Client: A glutamine on a helix of the target, secondary thiamine-phosphate synthase, sits in the site covered by this nanobody. How do the two proteins meet?

Target: MSQTLIVSTQGRGVIDITAQVNAQLKKADAQLCHVFVTHTSASLIITGNEDPDLLLDVEDYFKKQVADADPNYRHKGQGDLDMSGHIRSILTGEAKTIPIINGKLALGKFQGLYLYEHRSGNNTRKLIITEL

Starting nanobody: EVKLVESGGGLVQPGGSLRLSCAASGFLLRKFSAGWYRQTPGKQRDLVADITSNGIIIYGDSVKGRFTISRDNTKNTVYLQMNSLKPEDTAVYYCARLSNYPRSGSEYWGQGTQVTVSS

Folding the sequences together gives this model.
């Protein structure tokens, strides 16, 4: 059983989607929730949900490790964040599988589920939620 | 006391428009995710649209392009502009502030407002 979320992102950054994914869980006997991003420059991460500085430090790490507009990139012509967005997405992953307990994602108290947008500007990102 | 009060529902012909309002009290909308869910008889509630504290908009697939969510922080109100209405949009529409914490009891729902799309 699958459903779709459409997220209208506004530049590079993380979006907490935990509540919206939880609200779409419909199947009473499902044990797993699989979330899949259908894009090559956006990804999913699970990390701390209490300190916004954690998320800033994550972004600073990736900005340092994956250069934007590196002149050595052979893939050009789709903007400065295109190739770095692809690499960031490969490193952080396009899918997460999370257990379902009592009709909710079985995340720990301090875990959030985030969509990670790696491109600038306004983007439309499709997520597929599948209950198994 | 947290309250969410919906208004603006009613009967409308196919192709018509409605604007739903959700007045919030007891909290500041700009600090939370809040939005609209709908339920038809015999079915579970479905996401229509949500706007995060940071202003990011999330839509259910069936309403993208026809419905627009917005927030007025000075009036502490979230709106749903519903255009090109179809009979399958007939439902009770609920305003909600949902928790990002899976075990929290801090989900808040309004009473709902009926939208009926019929000739």
């Amino acid at each position: 059983m699958s459903q779709t979320l459409i997220v209208s992102t506004q530049g590079r950054g993380v979006i907490d989607i935990t509540a919206q994914v939880n609200a779409q869980l419909k199947k009473a006997d499902a044990q797993l929730c699989h979330v899949f991003v259908t894009h090559t420059s956006a990804s999913l991460i699970i990390t701390g949900n209490e300190d916004p500085d954690l998320l800033l430090d994550v972004e600073d790490y990736f900005k340092k490790q994956v250069a934007d507009a590196d002149p050595n990139y052979r893939h050009k012509g789709q903007g400065d964040l295109d190739m770095s967005g692809h690499i960031r997405s490969i490193l952080t992953g396009e899918a997460k599988t999370i257990p379902i307990i009592n009709g909710k994602l079985a995340l720990g108290k301090f875990q959030g589920l985030y969509l990670y947008e790696h491109r600038s500007g306004n983007n439309t990102r499709k997520l597929i939620i599948t209950e198994l | 006391e947290v309250k969410l009060v919906e208004s603006g529902g009613g009967l409308v012909q196919p192709g018509g428009s409605l604007r739903l309002s959700c007045a919030a009290s007891g909290f500041l909308l700009r600090k939370f995710s809040a939005g609209w869910y709908r339920q038809t008889p015999g079915k579970q509630r479905d996401l229509v649209a949500d706007i995060t504290s940071n202003g990011i908009i999330i839509y259910g697939d069936s309403v993208k392009g026809r419905f627009t969510i917005s927030r007025d922080n000075t009036k502490n109100t979230v709106y749903l502009q519903m255009n090109s209405l179809k009979p399958e949009d007939t439902a009770v529409y609920y305003c909600a502030r949902l928790s990002n914490y899976p075990r929290s009891g801090s989900e808040y729902w309004g009473q709902g407002t009926q939208v009926t799309v019929s000739s």

Consultant: That is target Gln20, numbering each chain sequentially, and it hydrogen-bonds to nanobody Asp50. The nanobody's second binding loop, CDR2, pairs with a target strand at Ile6 and Ser8. Its framework meets the target around Ala23, Gln24 and Lys26, while CDR3 reaches target Asp16, Ala19, Asn49 and Lys104. All the structures and shifts in binding discussed here come from computation, with nothing measured.

Client: The first round changes the nanobody's CDR3 with Asn100→Met. What happens?

Consultant: Predicted binding is greatly reduced. Asn100 rests against target Asp16, whereas the variant has no reliable placement on the target. A long, nonpolar side chain may be a poor substitute for a small amide beside that acid.

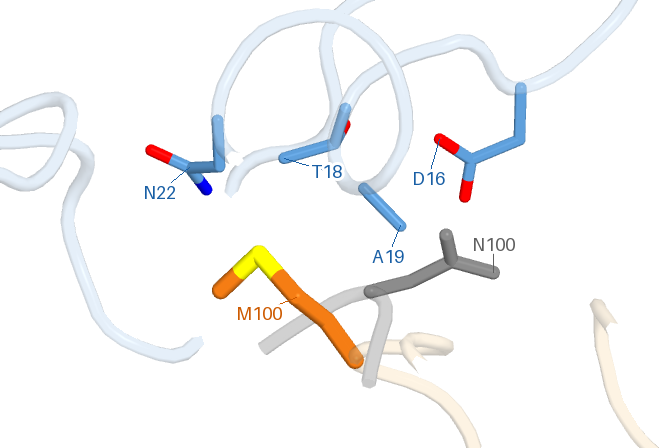
Asn100→Met, with the old side chain in gray, the new one in orange, and target Asp16, Thr18, Ala19 and Asn22 in blue. Each close-up shows one of several predicted models, with close polar atoms joined by dashes; the text counts only contacts that most of the models share.

Client: What about Pro102→Ala/Glu107→Phe, in the same loop?

Consultant: The pair is predicted to bind much more weakly. Pro102 grazes the target near Leu107, and Glu107 forms a salt bridge with target Lys104. The new contacts are uncertain; a looser loop or the lost charge could be responsible.

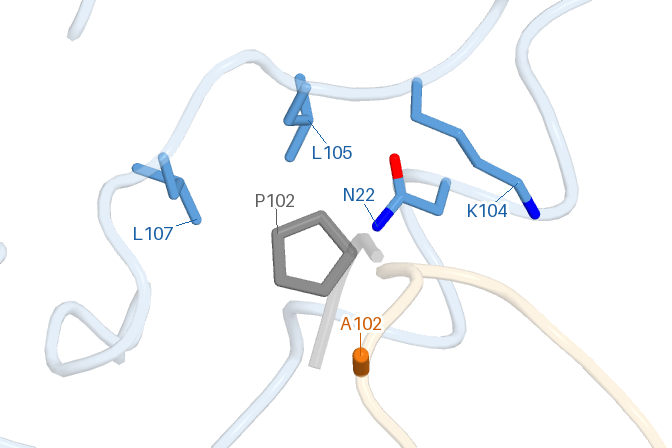
Pro102→Ala, overlaid on the earlier pose, with target Asn22, Lys104, Leu105 and Leu107.

Client: And Asp50→Ser/Ser99→Tyr, in CDR2 and CDR3?

Consultant: Predicted binding is sharply reduced, with no dependable pose. Serine may be too short to keep Asp50's hydrogen bond to target Gln20, while tyrosine adds bulk where Ser99 only brushes target Ala19. Their effects cannot be separated.

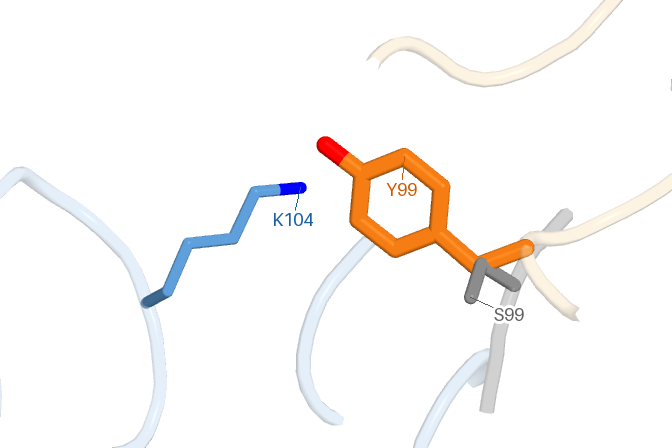
Ser99→Tyr, overlaid on the earlier pose, with target Lys104.

Client: How does Asp50→Gln do alone?

Consultant: It is predicted to bind far more weakly. Asp50 both lies against target Gln20 and bonds to it, and the variant's arrangement is unresolved. Glutamine can also hydrogen-bond, so aspartate's length or charge probably matters beyond simple polarity.

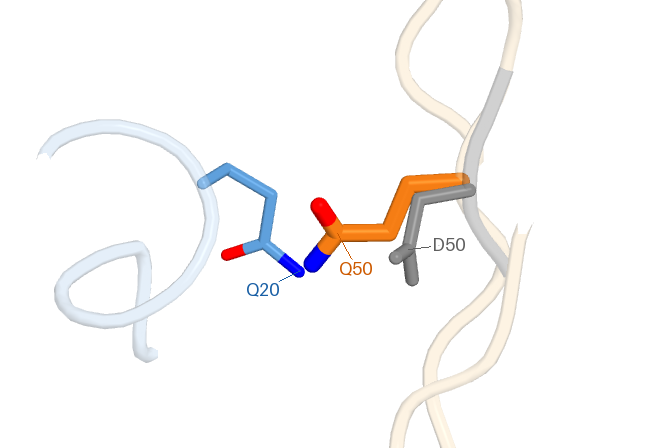
Asp50→Gln, superimposed on the earlier pose, beside target Gln20.

Client: What comes of Leu98→Glu/Asn100→Val in CDR3?

Consultant: Predicted binding is much reduced, and no clear complex emerges. Glutamate puts a charge where Leu98 meets the methyl group of target Ala19, and valine removes the polar amide next to target Asp16. Either mismatch could be costly.

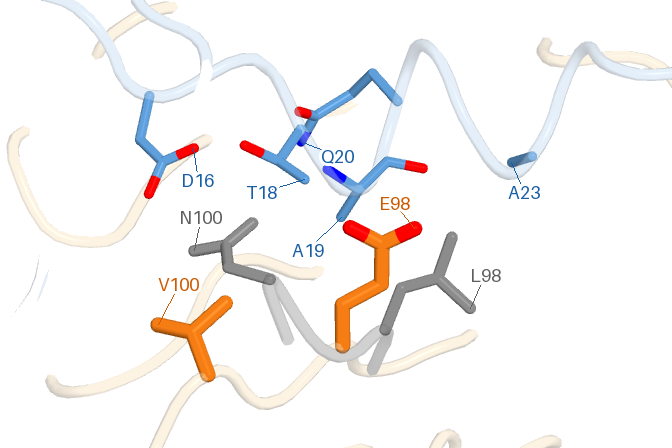
Leu98→Glu/Asn100→Val, overlaid on the earlier pose, with target residues including Asp16, Ala19 and Ala23.

Client: Does Gly55→Leu in CDR2 make a difference?

Consultant: The variant is predicted to bind much more weakly. Gly55's backbone hydrogen-bonds to target Gln10; with leucine, the nanobody cannot be placed confidently. Glycine allows backbone angles that other residues resist, which this turn may need.

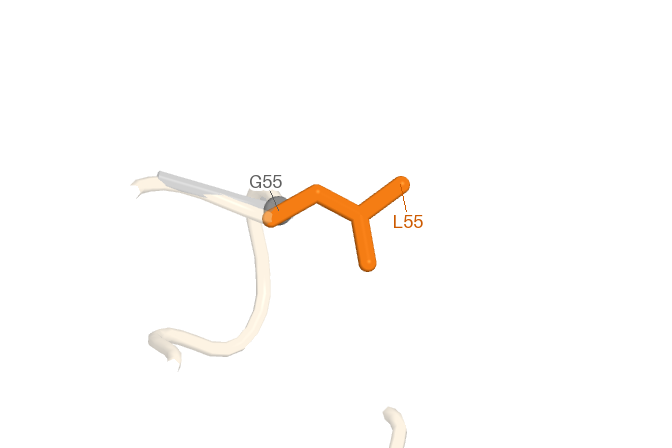
Gly55→Leu, with no target residue near enough to be drawn.

Client: And Leu98→Tyr by itself?

Consultant: Predicted binding is heavily reduced. Leucine fits against target Ala19, but tyrosine's contacts remain uncertain. Taken with the glutamate variant, this suggests that the helix surface suits a medium-sized aliphatic side chain.

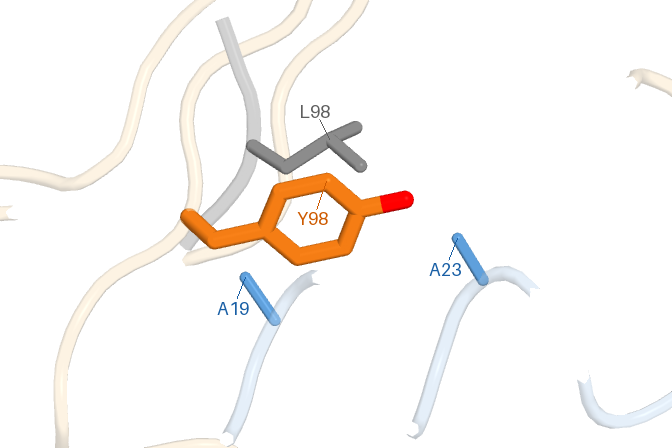
Leu98→Tyr beside target Ala19 and Ala23.

Client: What does Ser33→His/Glu107→Gln do?

Consultant: It is predicted to bind far more weakly, so the starting design is still the current lead. Ser33, in CDR1, lightly touches target Gln20, where a histidine ring might crowd. Glutamine lacks the charge for Glu107's salt bridge to target Lys104. Without a trustworthy pose, both explanations stay open.

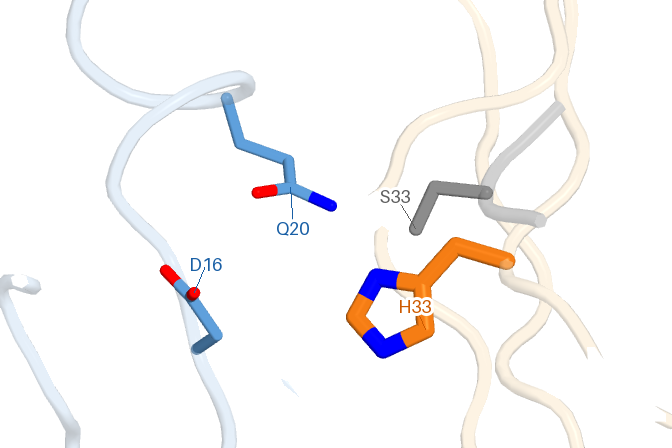
Ser33→His near target Asp16 and Gln20.

Client: How about Tyr101→Arg in CDR3?

Consultant: This variant is predicted to bind much more tightly, and it becomes the current lead. Tyrosine lies against target Asn49, whereas arginine forms a salt bridge with neighboring Glu50. Its long, positive side chain appears well suited to reaching that acid. Elsewhere, framework Asp46 gains a hydrogen bond to target Gln24.

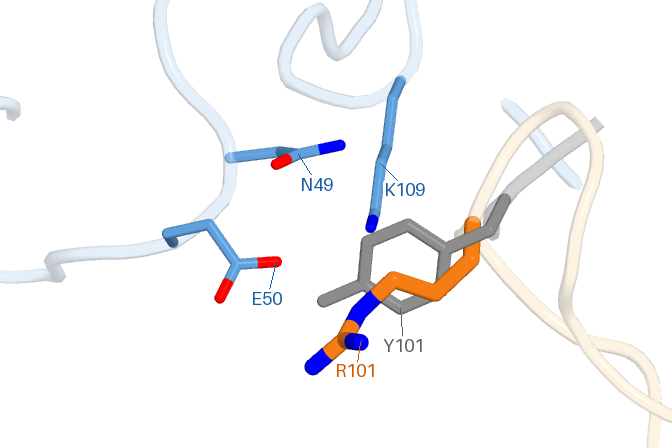
Tyr101→Arg with target Asn49, Glu50 and Lys109.

Client: With Arg101 carried forward, what follows from Ser33→Met/Tyr59→Ile?

Consultant: Predicted binding is greatly reduced, and the pose becomes uncertain. In the current lead, Ser33 hydrogen-bonds to target Gln20, a role methionine is poorly equipped for. Tyr59, in CDR2, bonds backbone to backbone with target Ile6. Isoleucine could in principle do likewise, so that contact alone does not explain the loss.

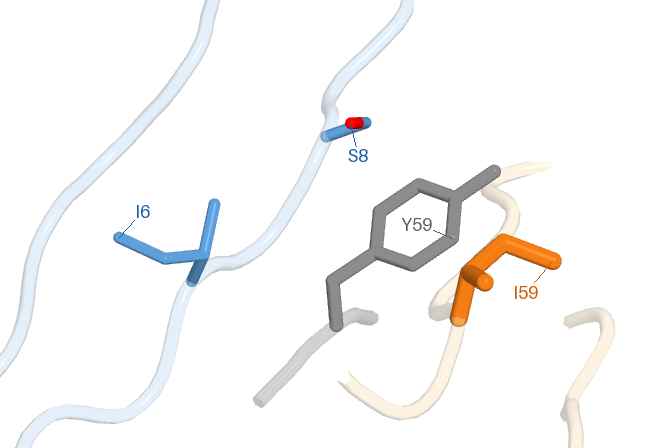
Tyr59→Ile alongside target Ile6 and Ser8.

Client: And Arg30→Ser/Ile57→Lys, in CDR1 and CDR2?

Consultant: Predicted binding is improved, and both changes join the current lead. Position 30 has no stable target contact before or after. Lys57 keeps isoleucine's backbone hydrogen bond with target Ser8, and framework Lys64 gains a hydrogen bond to that same serine. The added bond may help, but neither change can be credited alone.

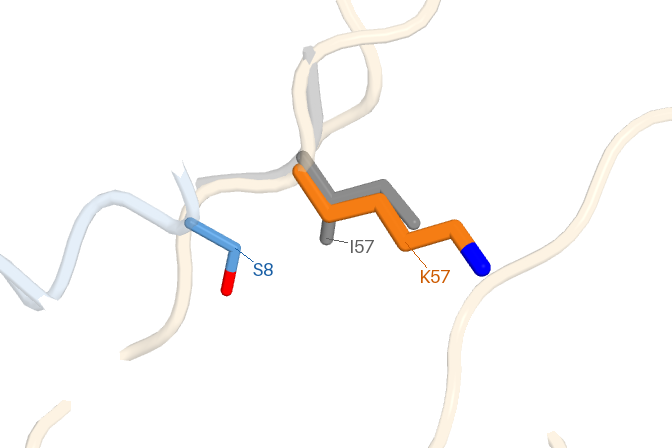
Ile57→Lys next to target Ser8.

Client: On that background, what about Ile58→Met/Asn100→Lys?

Consultant: The pair is predicted to bind much more weakly, with no settled placement. Ile58 nestles against target Leu5, Val7 and Gln20, and flexible methionine may fill that space less well. In the current lead, Asn100 touches target Asp16 and hydrogen-bonds to the backbone of target Ala19. Lysine might complement the acid yet be too long to keep that bond.

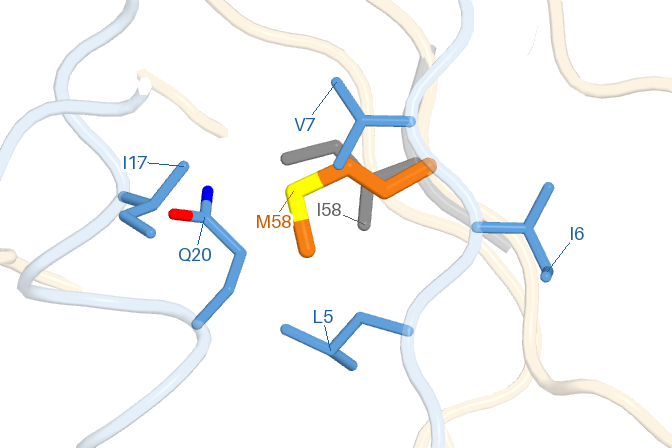
Ile58→Met, overlaid on the earlier pose, with target residues including Leu5, Val7 and Gln20.

Client: What is the outcome of Asn100→Phe/Arg101→Tyr?

Consultant: Predicted binding is sharply reduced. Restoring tyrosine removes the charge that pairs with target Glu50, while phenylalanine cannot make asparagine's side-chain hydrogen bonds near target Asp16 and Ala19. The new contacts are unclear, though the earlier single changes suggest that both losses matter.

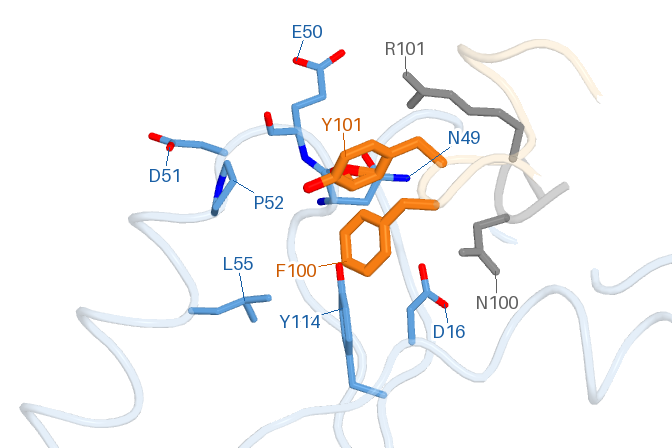
Asn100→Phe/Arg101→Tyr with target residues including Asp16, Asn49 and Glu50.

Client: How does the round with Arg101→Ala/Pro102→Gln go?

Consultant: That design is predicted to bind far more weakly. The salt bridge to target Glu50 disappears, and alanine only skims target Thr18 and Asn22. Gln102 keeps proline's contact with target Leu107 and extends to Gly108 and Lys109. Meanwhile, nanobody Asp46 loses its bond to target Gln24, and Asn100 its packing against target Asp16. The glutamine's wider reach apparently cannot compensate.

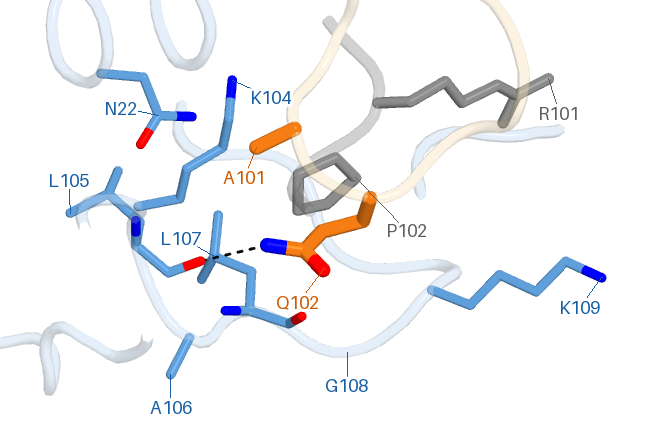
Arg101→Ala/Pro102→Gln with target residues including Asn22, Leu107, Gly108 and Lys109.

Client: What about Ile56→Ser/Pro102→Phe?

Consultant: Predicted binding is much reduced, leaving no convincing pose. Ile56, in CDR2, covers target Gln10 and Ile15, and serine offers far less nonpolar surface. Phenylalanine replaces the compact, rigid proline against target Leu107. Lost packing, crowding or both may contribute.

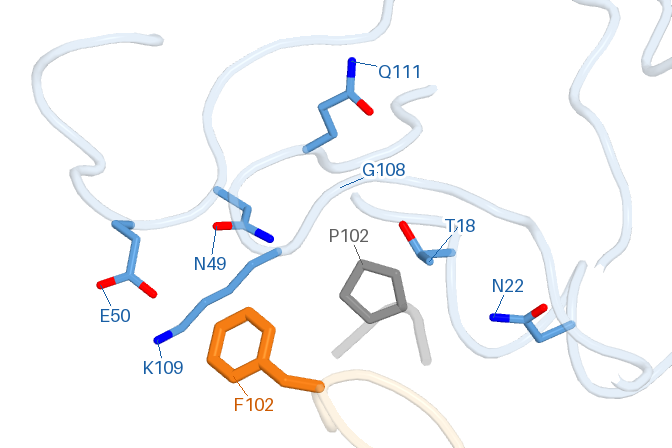
Pro102→Phe, superimposed on the earlier pose, with target residues including Asn49, Glu50 and Lys109.

Client: And Ile58→Gln/Leu98→Met?

Consultant: It is predicted to bind much more weakly, and its placement is doubtful. Glutamine brings a polar group to Ile58's seat against hydrophobic target Leu5 and Val7. Methionine stays nonpolar but may not match leucine's branched fit against target Ala19 and Ala23.

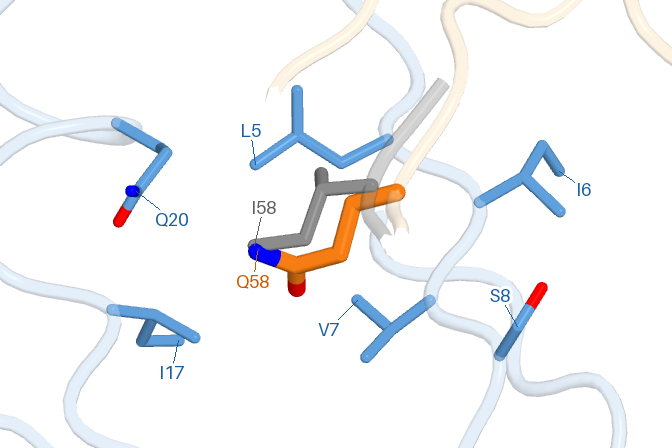
Ile58→Gln, overlaid on the earlier pose, with target residues including Leu5, Val7 and Ile17.

Client: Which design ranks highest overall?

Consultant: The one carrying Arg30→Ser/Ile57→Lys/Tyr101→Arg. It is predicted to bind much more tightly than the start, with a confidently modelled interface.

Its sequence: EVKLVESGGGLVQPGGSLRLSCAASGFLLSKFSAGWYRQTPGKQRDLVADITSNGIKIYGDSVKGRFTISRDNTKNTVYLQMNSLKPEDTAVYYCARLSNRPRSGSEYWGQGTQVTVSS

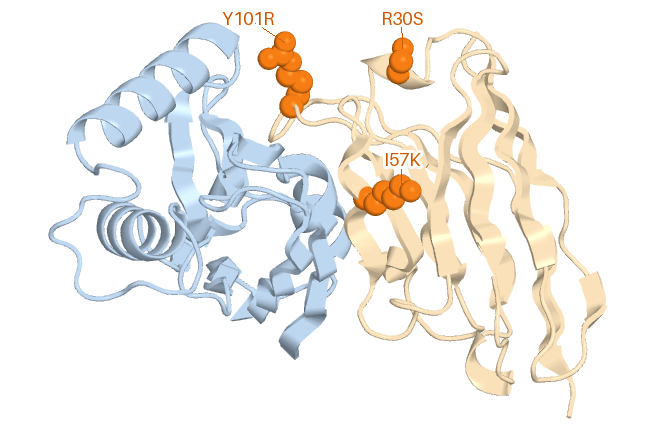
The whole final complex, with the target in pale blue, the nanobody in pale orange, and side chains that differ from the start as orange spheres.

Client: So what does this target want from a binder?

Consultant: The predictions most clearly favor arginine at binder position 101, within reach of target Glu50. Single changes also support aspartate at 50 for target Gln20, asparagine at 100 beside target Asp16, leucine at 98 against the helix alanines, and glycine at 55.

Paired changes give less direct support to binder isoleucines at 56 and 58 for nonpolar packing, a small serine at 33, proline at 102, and glutamate at 107 opposite target Lys104. Binder positions 57 and 59 hold the target strand through their backbones, and 57 accommodates lysine. The framework contacts around target Gln24 and Lys26 persist, though no round changes those framework residues.

The predictions argue against lengthening the short polar side chains, putting polar groups or larger rings at the aliphatic contacts, and removing the charges that face target Glu50 and Lys104.